Mutating a minibinder against a CobW/HypB/UreG domain

The target is a CobW/HypB/UreG nucleotide-binding domain-containing protein from Dictyobacter, and the sequence used may be just one of its domains. Its site comprises an exposed strand edge and a largely hydrophobic groove between sheet and helix, bordered by arginines.

Target sequence: MSKVSIVQNILAVNERISNDIHQLLAERQVCTINLMSSAGAGKTTLLEQTIKRLKGRLEIGVIEGDVETSADAERIEAAGAQAVQIITQGTCHLEAHMVQIALNELDLEPLDILFIENVGNLVCPAGWNLGEDLKIVVVSTNRR

Starting sequence of the 73-residue binder: MSEEEEEEVEVEKMSPGEALLFILQIAQEYAEKGLGAVIIVRKPPDDPNMVVVTVFAVRDFEEALERIVRRLR

Predicted starting complex, target first:
Amino acid sequence: MSKVSIVQNILAVNERISNDIHQLLAERQVCTINLMSSAGAGKTTLLEQTIKRLKGRLEIGVIEGDVETSADAERIEAAGAQAVQIITQGTCHLEAHMVQIALNELDLEPLDILFIENVGNLVCPAGWNLGEDLKIVVVSTNRR
Amino acid sequence: MSEEEEEEVEVEKMSPGEALLFILQIAQEYAEKGLGAVIIVRKPPDDPNMVVVTVFAVRDFEEALERIVRRLR
């Protein structure tokens, strides 16, 4: 006799998980940035260089999003940060549950900043909260 | 004090859907003109249905990102 509303808005479920992530990271004083860009803007290279410039001043973690490859996390670790790779396998965006799982692979206690490097397009910057404090969007400059 | 970005901080409050369209418009416009920008999207205090969008014209993305990160901490 109980009536259960089974139909959940996928974004509503994502929002609840994103709030849990935000609370977790805020309790640990980790500032979290969702890094986004147009395709081919070089987000991983930008992040590598930024990590190198901040080394010794801030402890940095990175969750790398990619549709098909895992190479970015190794580059980030070599630059001096903790890294975890998410491979979405056909999804062109990250969802909060993926980030939540990735957080289990990080040691959050020493971190000052967590970057979430979003999947390579500006697919849904406003539509998918991942628990971040802010989104940063890099717009590429040049054509060759 | 030489060739820092001399222009334009643009700050707008809008819905998240409006922000996506605005970001895509800026990305297209700047790509066509060969310009660079960093766009920051954050939630304003006390308004969960809105975002504040700040646009910086930039030439050196690494310097800009480092500066933003240092101000956060």

The binder's second strand pairs with target Lys135, Val137 and Val139 through backbone hydrogen bonds. Its second helix lies in the groove, and its first helix covers Leu122, Ala126, Val137 and Val139. All structures here are computed, and every verdict on binding comes from a prediction rather than a measurement. Each step mutates the running best and is compared with it.

The first step changes binder isoleucine 40 to glutamine and leucine 65 to phenylalanine, and predicted affinity decreases. Gln40, on the pairing strand, leans more closely on target Leu134. In the second helix, Phe65 keeps the leucine's contacts with target Leu46, Thr50 and Phe115 and adds Leu35 and Ile136, but binder Phe61 loses Leu46. The larger ring may crowd its neighbour, although either mutation could be responsible.

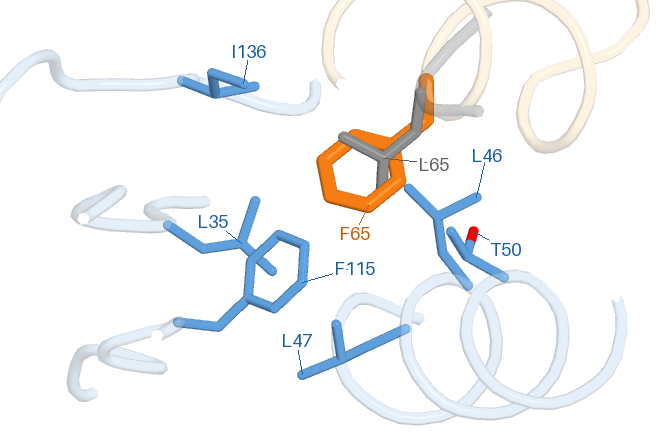
Leucine 65 to phenylalanine near target Leu46, Thr50 and Phe115, with the old side chain gray, the new one orange and target residues blue. These views use one predicted model apiece and draw its polar contacts as dashes; the discussion ignores those that don't recur across predictions.

Changing binder alanine 31 to glycine and isoleucine 39 to phenylalanine gives a predicted loss. Position 31, in the first helix, only grazes the target either way. Phe39 preserves the backbone bond to target Val137 and adds side-chain contact with it, while binder Leu24 loses target Leu122. Glycine may loosen the helix, or the ring may displace it.

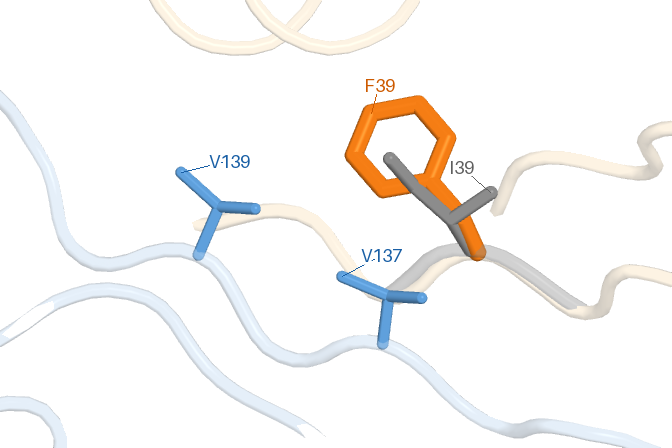
Isoleucine 39 to phenylalanine beside target Val137 and Val139.

Binder leucine 35 to asparagine, again with isoleucine 39 to phenylalanine, brings a large predicted loss. The complex cannot be modelled reliably, so the new contacts are unknown. Loop residue Leu35 only brushes target Ser140 and Thr141, which does little to explain a fall so much steeper than in the previous step.

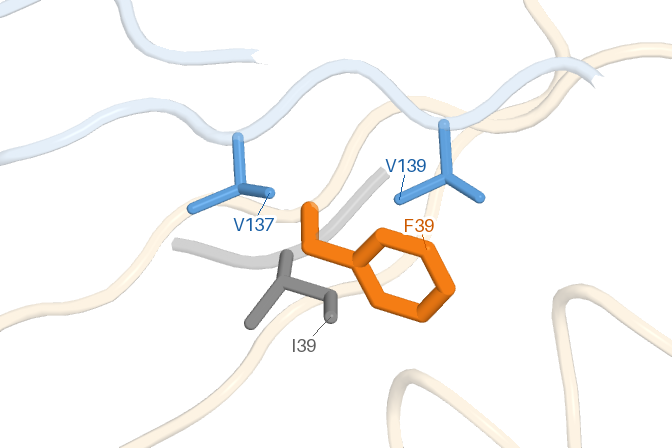
Isoleucine 39 to phenylalanine, shown with target Val137 and Val139.

With binder valine 69 to alanine and leucine 72 to proline, predicted affinity decreases sharply, and no dependable pose emerges. Val69 normally nestles among target Leu54, Ile113 and Phe115, and Leu72 against Cys31, Ile33 and Leu134. Alanine would cover less of this hydrophobic surface, and proline would probably disrupt the end of the second helix.

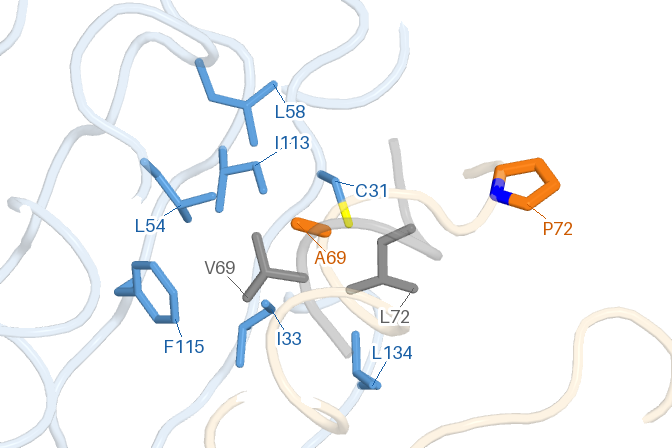
Valine 69 to alanine and leucine 72 to proline, overlaid on the earlier pose, near target Ile33, Leu54, Phe115 and Leu134.

Mutating binder alanine 31 to tryptophan and phenylalanine 61 to tryptophan produces a large predicted loss, with the binder's placement uncertain. Phe61, at the start of the second helix, already touches target Leu46, Val138, Val139 and Thr141. There may be no room for a larger ring, here or at position 31.

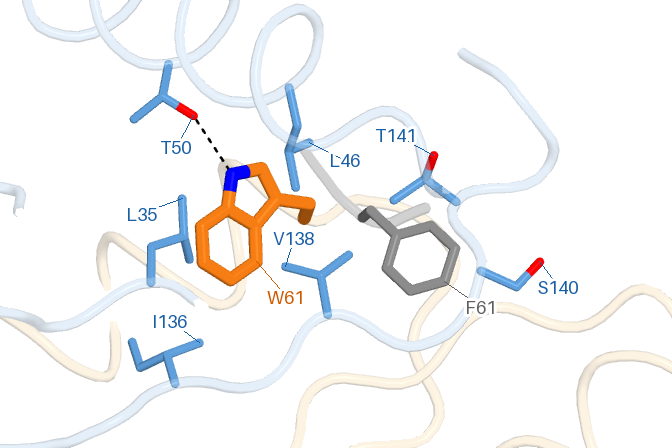
Phenylalanine 61 to tryptophan near target Leu46, Val138 and Thr141.

Next come binder isoleucine 39 to valine and valine 69 to alanine, and predicted affinity decreases steeply. No trustworthy complex is obtained. Both mutations trim hydrophobic side chains, one over target Val139 and one in the groove. Alanine 69 has now featured in two large losses, which casts suspicion on it without isolating it.

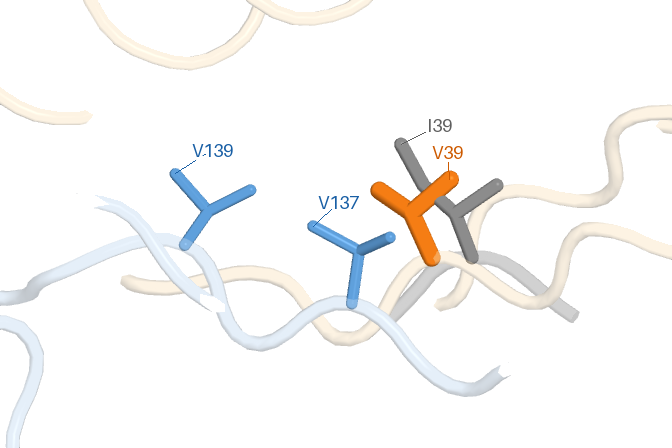
Isoleucine 39 to valine beside target Val137 and Val139.

Binder glycine 36 to glutamine and isoleucine 39 to tryptophan together cause a large predicted loss and leave the pose unresolved. Both lie on the pairing strand, where Gly36 skims target Val139 and Ser140. Added bulk could keep the backbones too far apart to hydrogen-bond.

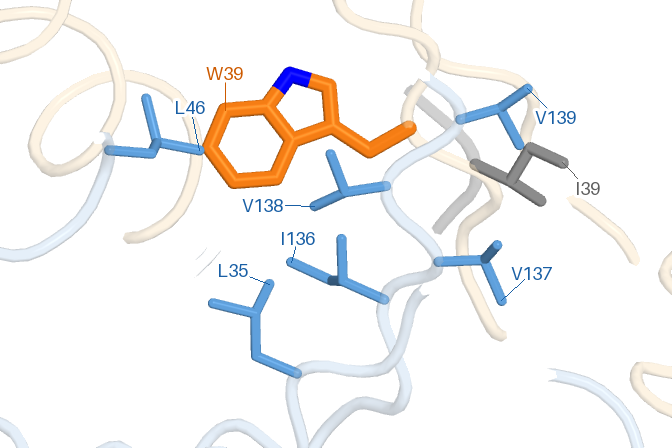
Isoleucine 39 to tryptophan near target Val137, Val138 and Val139.

When binder glycine 34 to methionine accompanies leucine 65 to tyrosine, predicted affinity decreases greatly, again without a reliable structure. Tyrosine would push a ring and a polar hydroxyl toward target Leu46 and Phe115, consistent with the earlier difficulty with phenylalanine. The loop near target Thr141 might also need its flexible glycine.

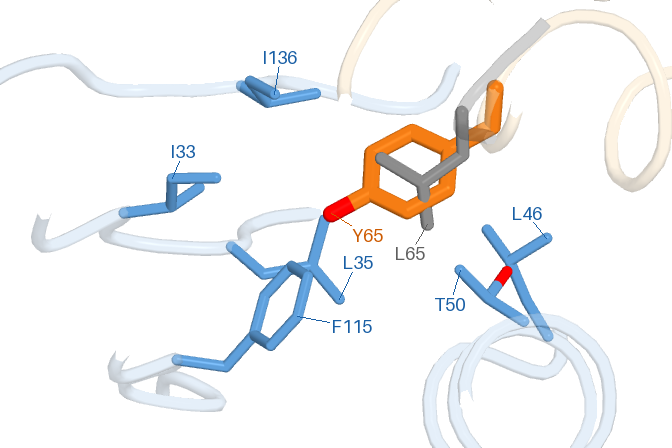
Leucine 65 to tyrosine, overlaid on the earlier pose, near target Leu46, Thr50 and Phe115.

Changing binder phenylalanine 61 to proline and glutamate 62 to serine gives a predicted gain. Pro61 retains only light contact with target Leu46 and Val138. Ser62 keeps the glutamate's contact with Gln49, gives up Leu46 and hydrogen-bonds to Arg53. Farther along, binder Arg73 gains a salt bridge to target Asp112 and contact with Ile113. Proline suits a helix's first turn, and the smaller pair may let the helix settle better. Both mutations are carried forward.

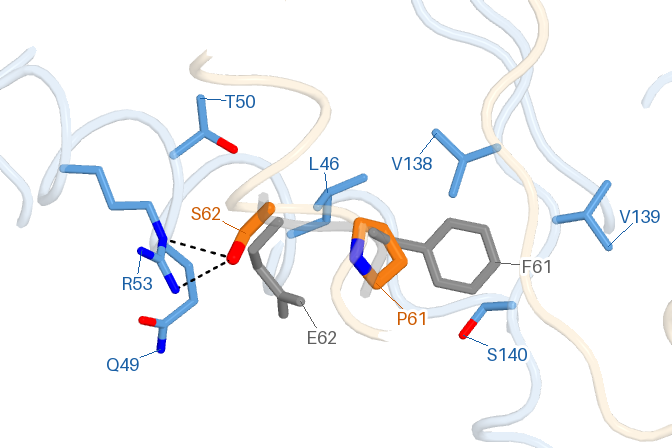
Phenylalanine 61 to proline and glutamate 62 to serine near target Leu46, Gln49, Arg53 and Val138.

Binder aspartate 60 to glutamate and glutamate 63 to aspartate leave predicted affinity essentially unchanged. Loop residue 60 loses its salt bridge to target Arg53, and helix residue 63, previously marginal, forms one. One carboxylate apparently substitutes for the other, and the running best stands.

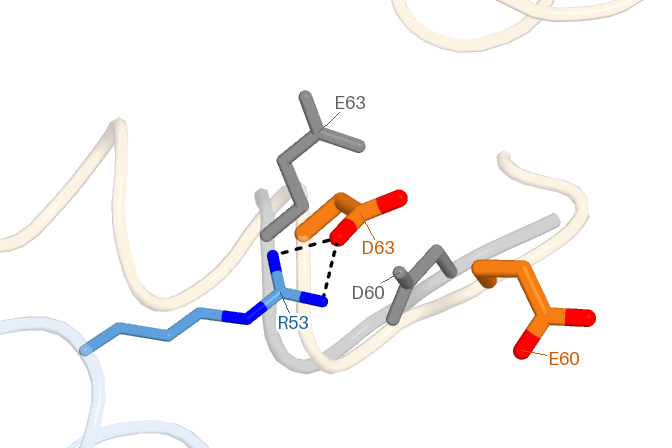
Aspartate 60 to glutamate and glutamate 63 to aspartate around target Arg53.

With binder glutamate 7 to arginine and leucine 20 to glutamate, predicted affinity increases. Position 7, in the first strand, has no persistent target contact in either form, and Glu20, in the first helix, rests against target Ala126 as leucine did. The contacts do not explain the gain. Both mutations join the running best.

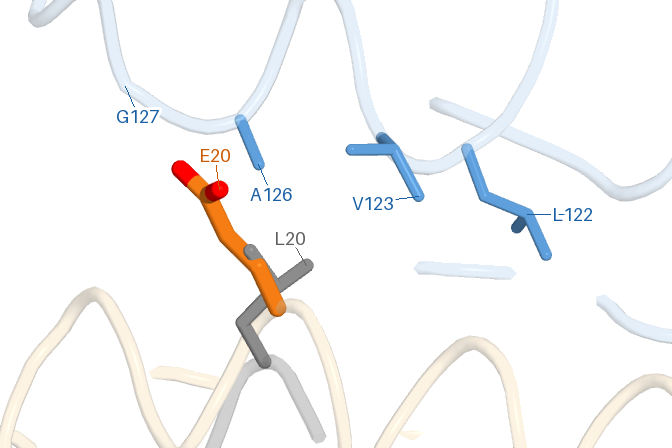
Leucine 20 to glutamate near target Leu122, Val123 and Ala126.

Mutating binder leucine 35 to glutamine and valine 69 to isoleucine makes little predicted difference. Gln35 stays peripheral, so this loop can accept a polar residue. Ile69 keeps the valine's partners and reaches target Ile33, but binder Leu72 loses Ile33 and Leu65 loses Phe115. The extra carbon seems merely to redistribute packing, and neither mutation is kept.

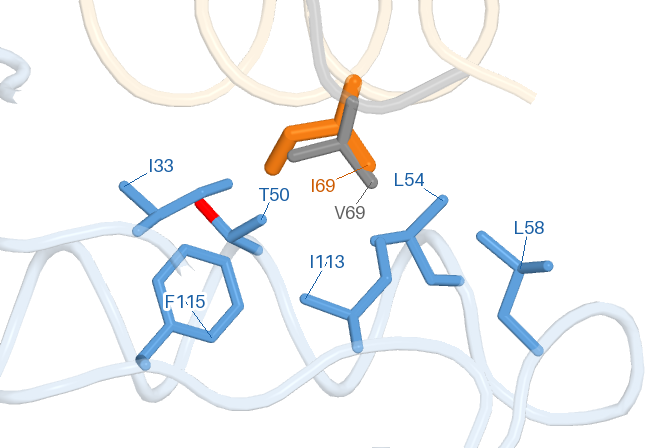
Valine 69 to isoleucine among target Ile33, Leu54, Ile113 and Phe115.

Binder glutamate 66 to glutamine and isoleucine 68 to methionine, both in the second helix, yield no clear predicted change. Gln66 stays against target Arg53 and trades Leu54 for Thr50, while Met68 loses a faint contact with Ile136. Binder Asp60 and Ser62 lose their bonds to Arg53, and Leu65 leaves target Leu46. Those polar bonds thus appear dispensable here. The running best remains.

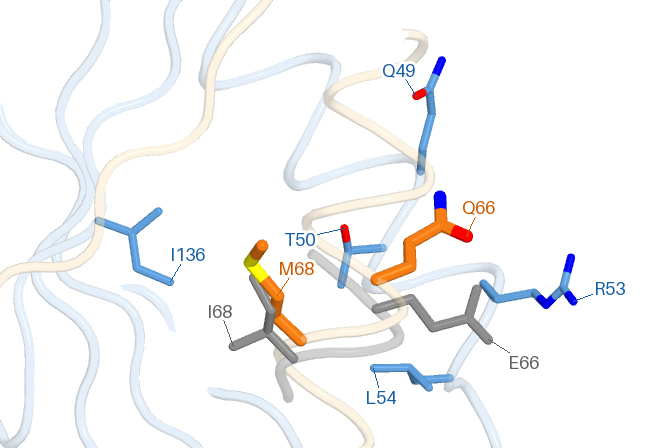
Glutamate 66 to glutamine and isoleucine 68 to methionine near target Thr50, Arg53, Leu54 and Ile136.

After binder proline 61 to isoleucine and arginine 70 to tyrosine, predicted affinity holds about level. Ile61 adds target Leu46 and Ser140 to the contact with Val138. Tyr70 keeps Leu54, reaches Leu58 and removes a positive charge near Arg57. However, binder Leu65 loses target Leu46 and Thr50, and Leu24 loses Val123, perhaps cancelling these benefits. The pair is not retained.

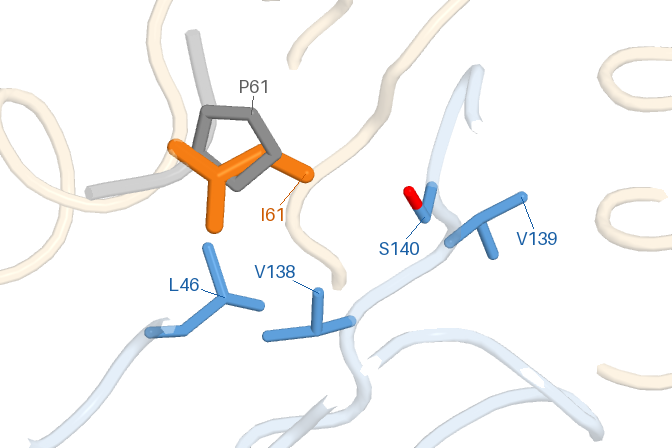
Proline 61 to isoleucine near target Leu46, Val138 and Ser140.

Changing binder isoleucine 23 to valine and alanine 27 to valine brings a predicted gain. These residues lie a turn apart in the first helix. Val23 keeps target Val137 but releases Leu122, which Val27 picks up while still touching Val139; binder Leu24 loses Val123. Shifting bulk along the helix may fit this hydrophobic patch better. Both mutations are carried forward.

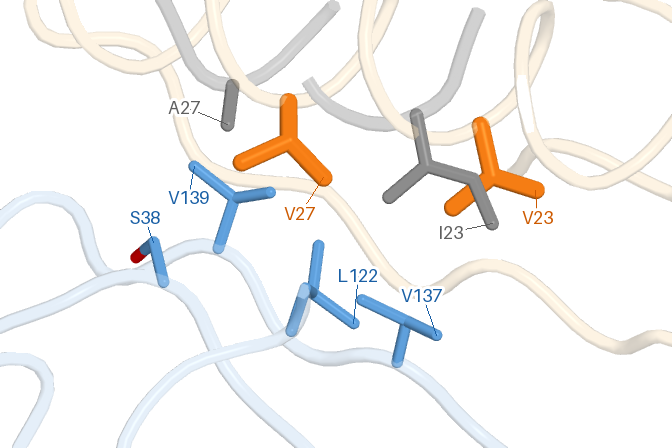
Isoleucine 23 to valine and alanine 27 to valine near target Leu122, Val137 and Val139.

Binder valine 23 to alanine and glutamate 66 to glycine leave predicted affinity much the same. Ala23 touches target Val123 instead of Val137, and binder Leu24 regains Val123. Gly66 loses the glutamate's contact with Arg53 and only grazes Thr50 and Leu54. As with glutamine, position 66 seems to need no charge. Neither mutation is kept.

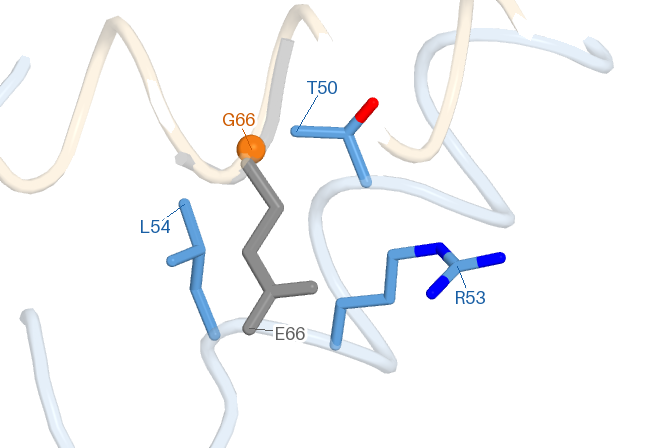
Glutamate 66 to glycine near target Thr50, Arg53 and Leu54.

The best design overall carries Arg7, Glu20, Val23, Val27, Pro61 and Ser62. Its interface is modelled with confidence, and its predicted affinity is far above that of the starting design.

Final sequence: MSEEEEREVEVEKMSPGEAELFVLQIVQEYAEKGLGAVIIVRKPPDDPNMVVVTVFAVRDPSEALERIVRRLR

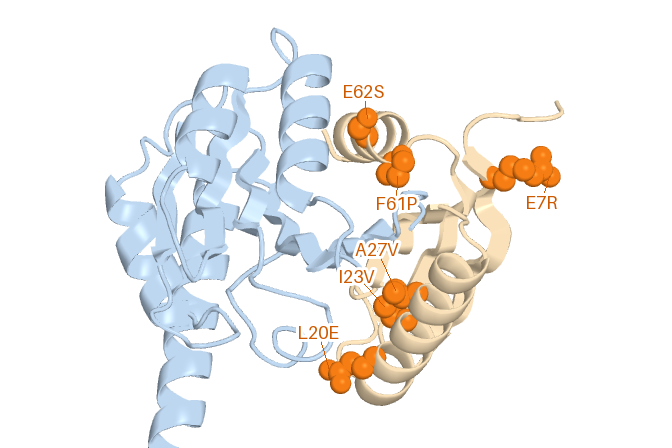
The final complex, with the target pale blue, the binder pale orange and side chains that differ from the start as orange spheres.

For this target, the predictions favor a binder whose Ala37, Ile39 and Val41 pair with the backbone of target Val139, Val137 and Lys135, supported by medium-sized aliphatic side chains. In the groove, these are binder Leu65 against target Leu46 and Thr50, valine or isoleucine 69 against Leu54, Ile113 and Phe115, and Leu72 against Cys31, Ile33 and Leu134. Binder Val23, Leu24 and Val27 cover target Leu122, Val137 and Val139. A compact start to the second helix, Pro61 with Ser62, is favored, and binder Arg73 supplies a charged partner for target Asp112, while the polar contacts around target Arg53 are more negotiable.

The predictions argue against aromatic residues at binder positions 39 and 65, tryptophan at 61, alanine at 69, proline at 72 and bulk in place of glycines 34 and 36. Because mutations always come in pairs, each of these warnings remains an inference. Throughout, added contacts alone are a poor guide to predicted affinity, since a larger side chain often gains them while a neighbour loses its own.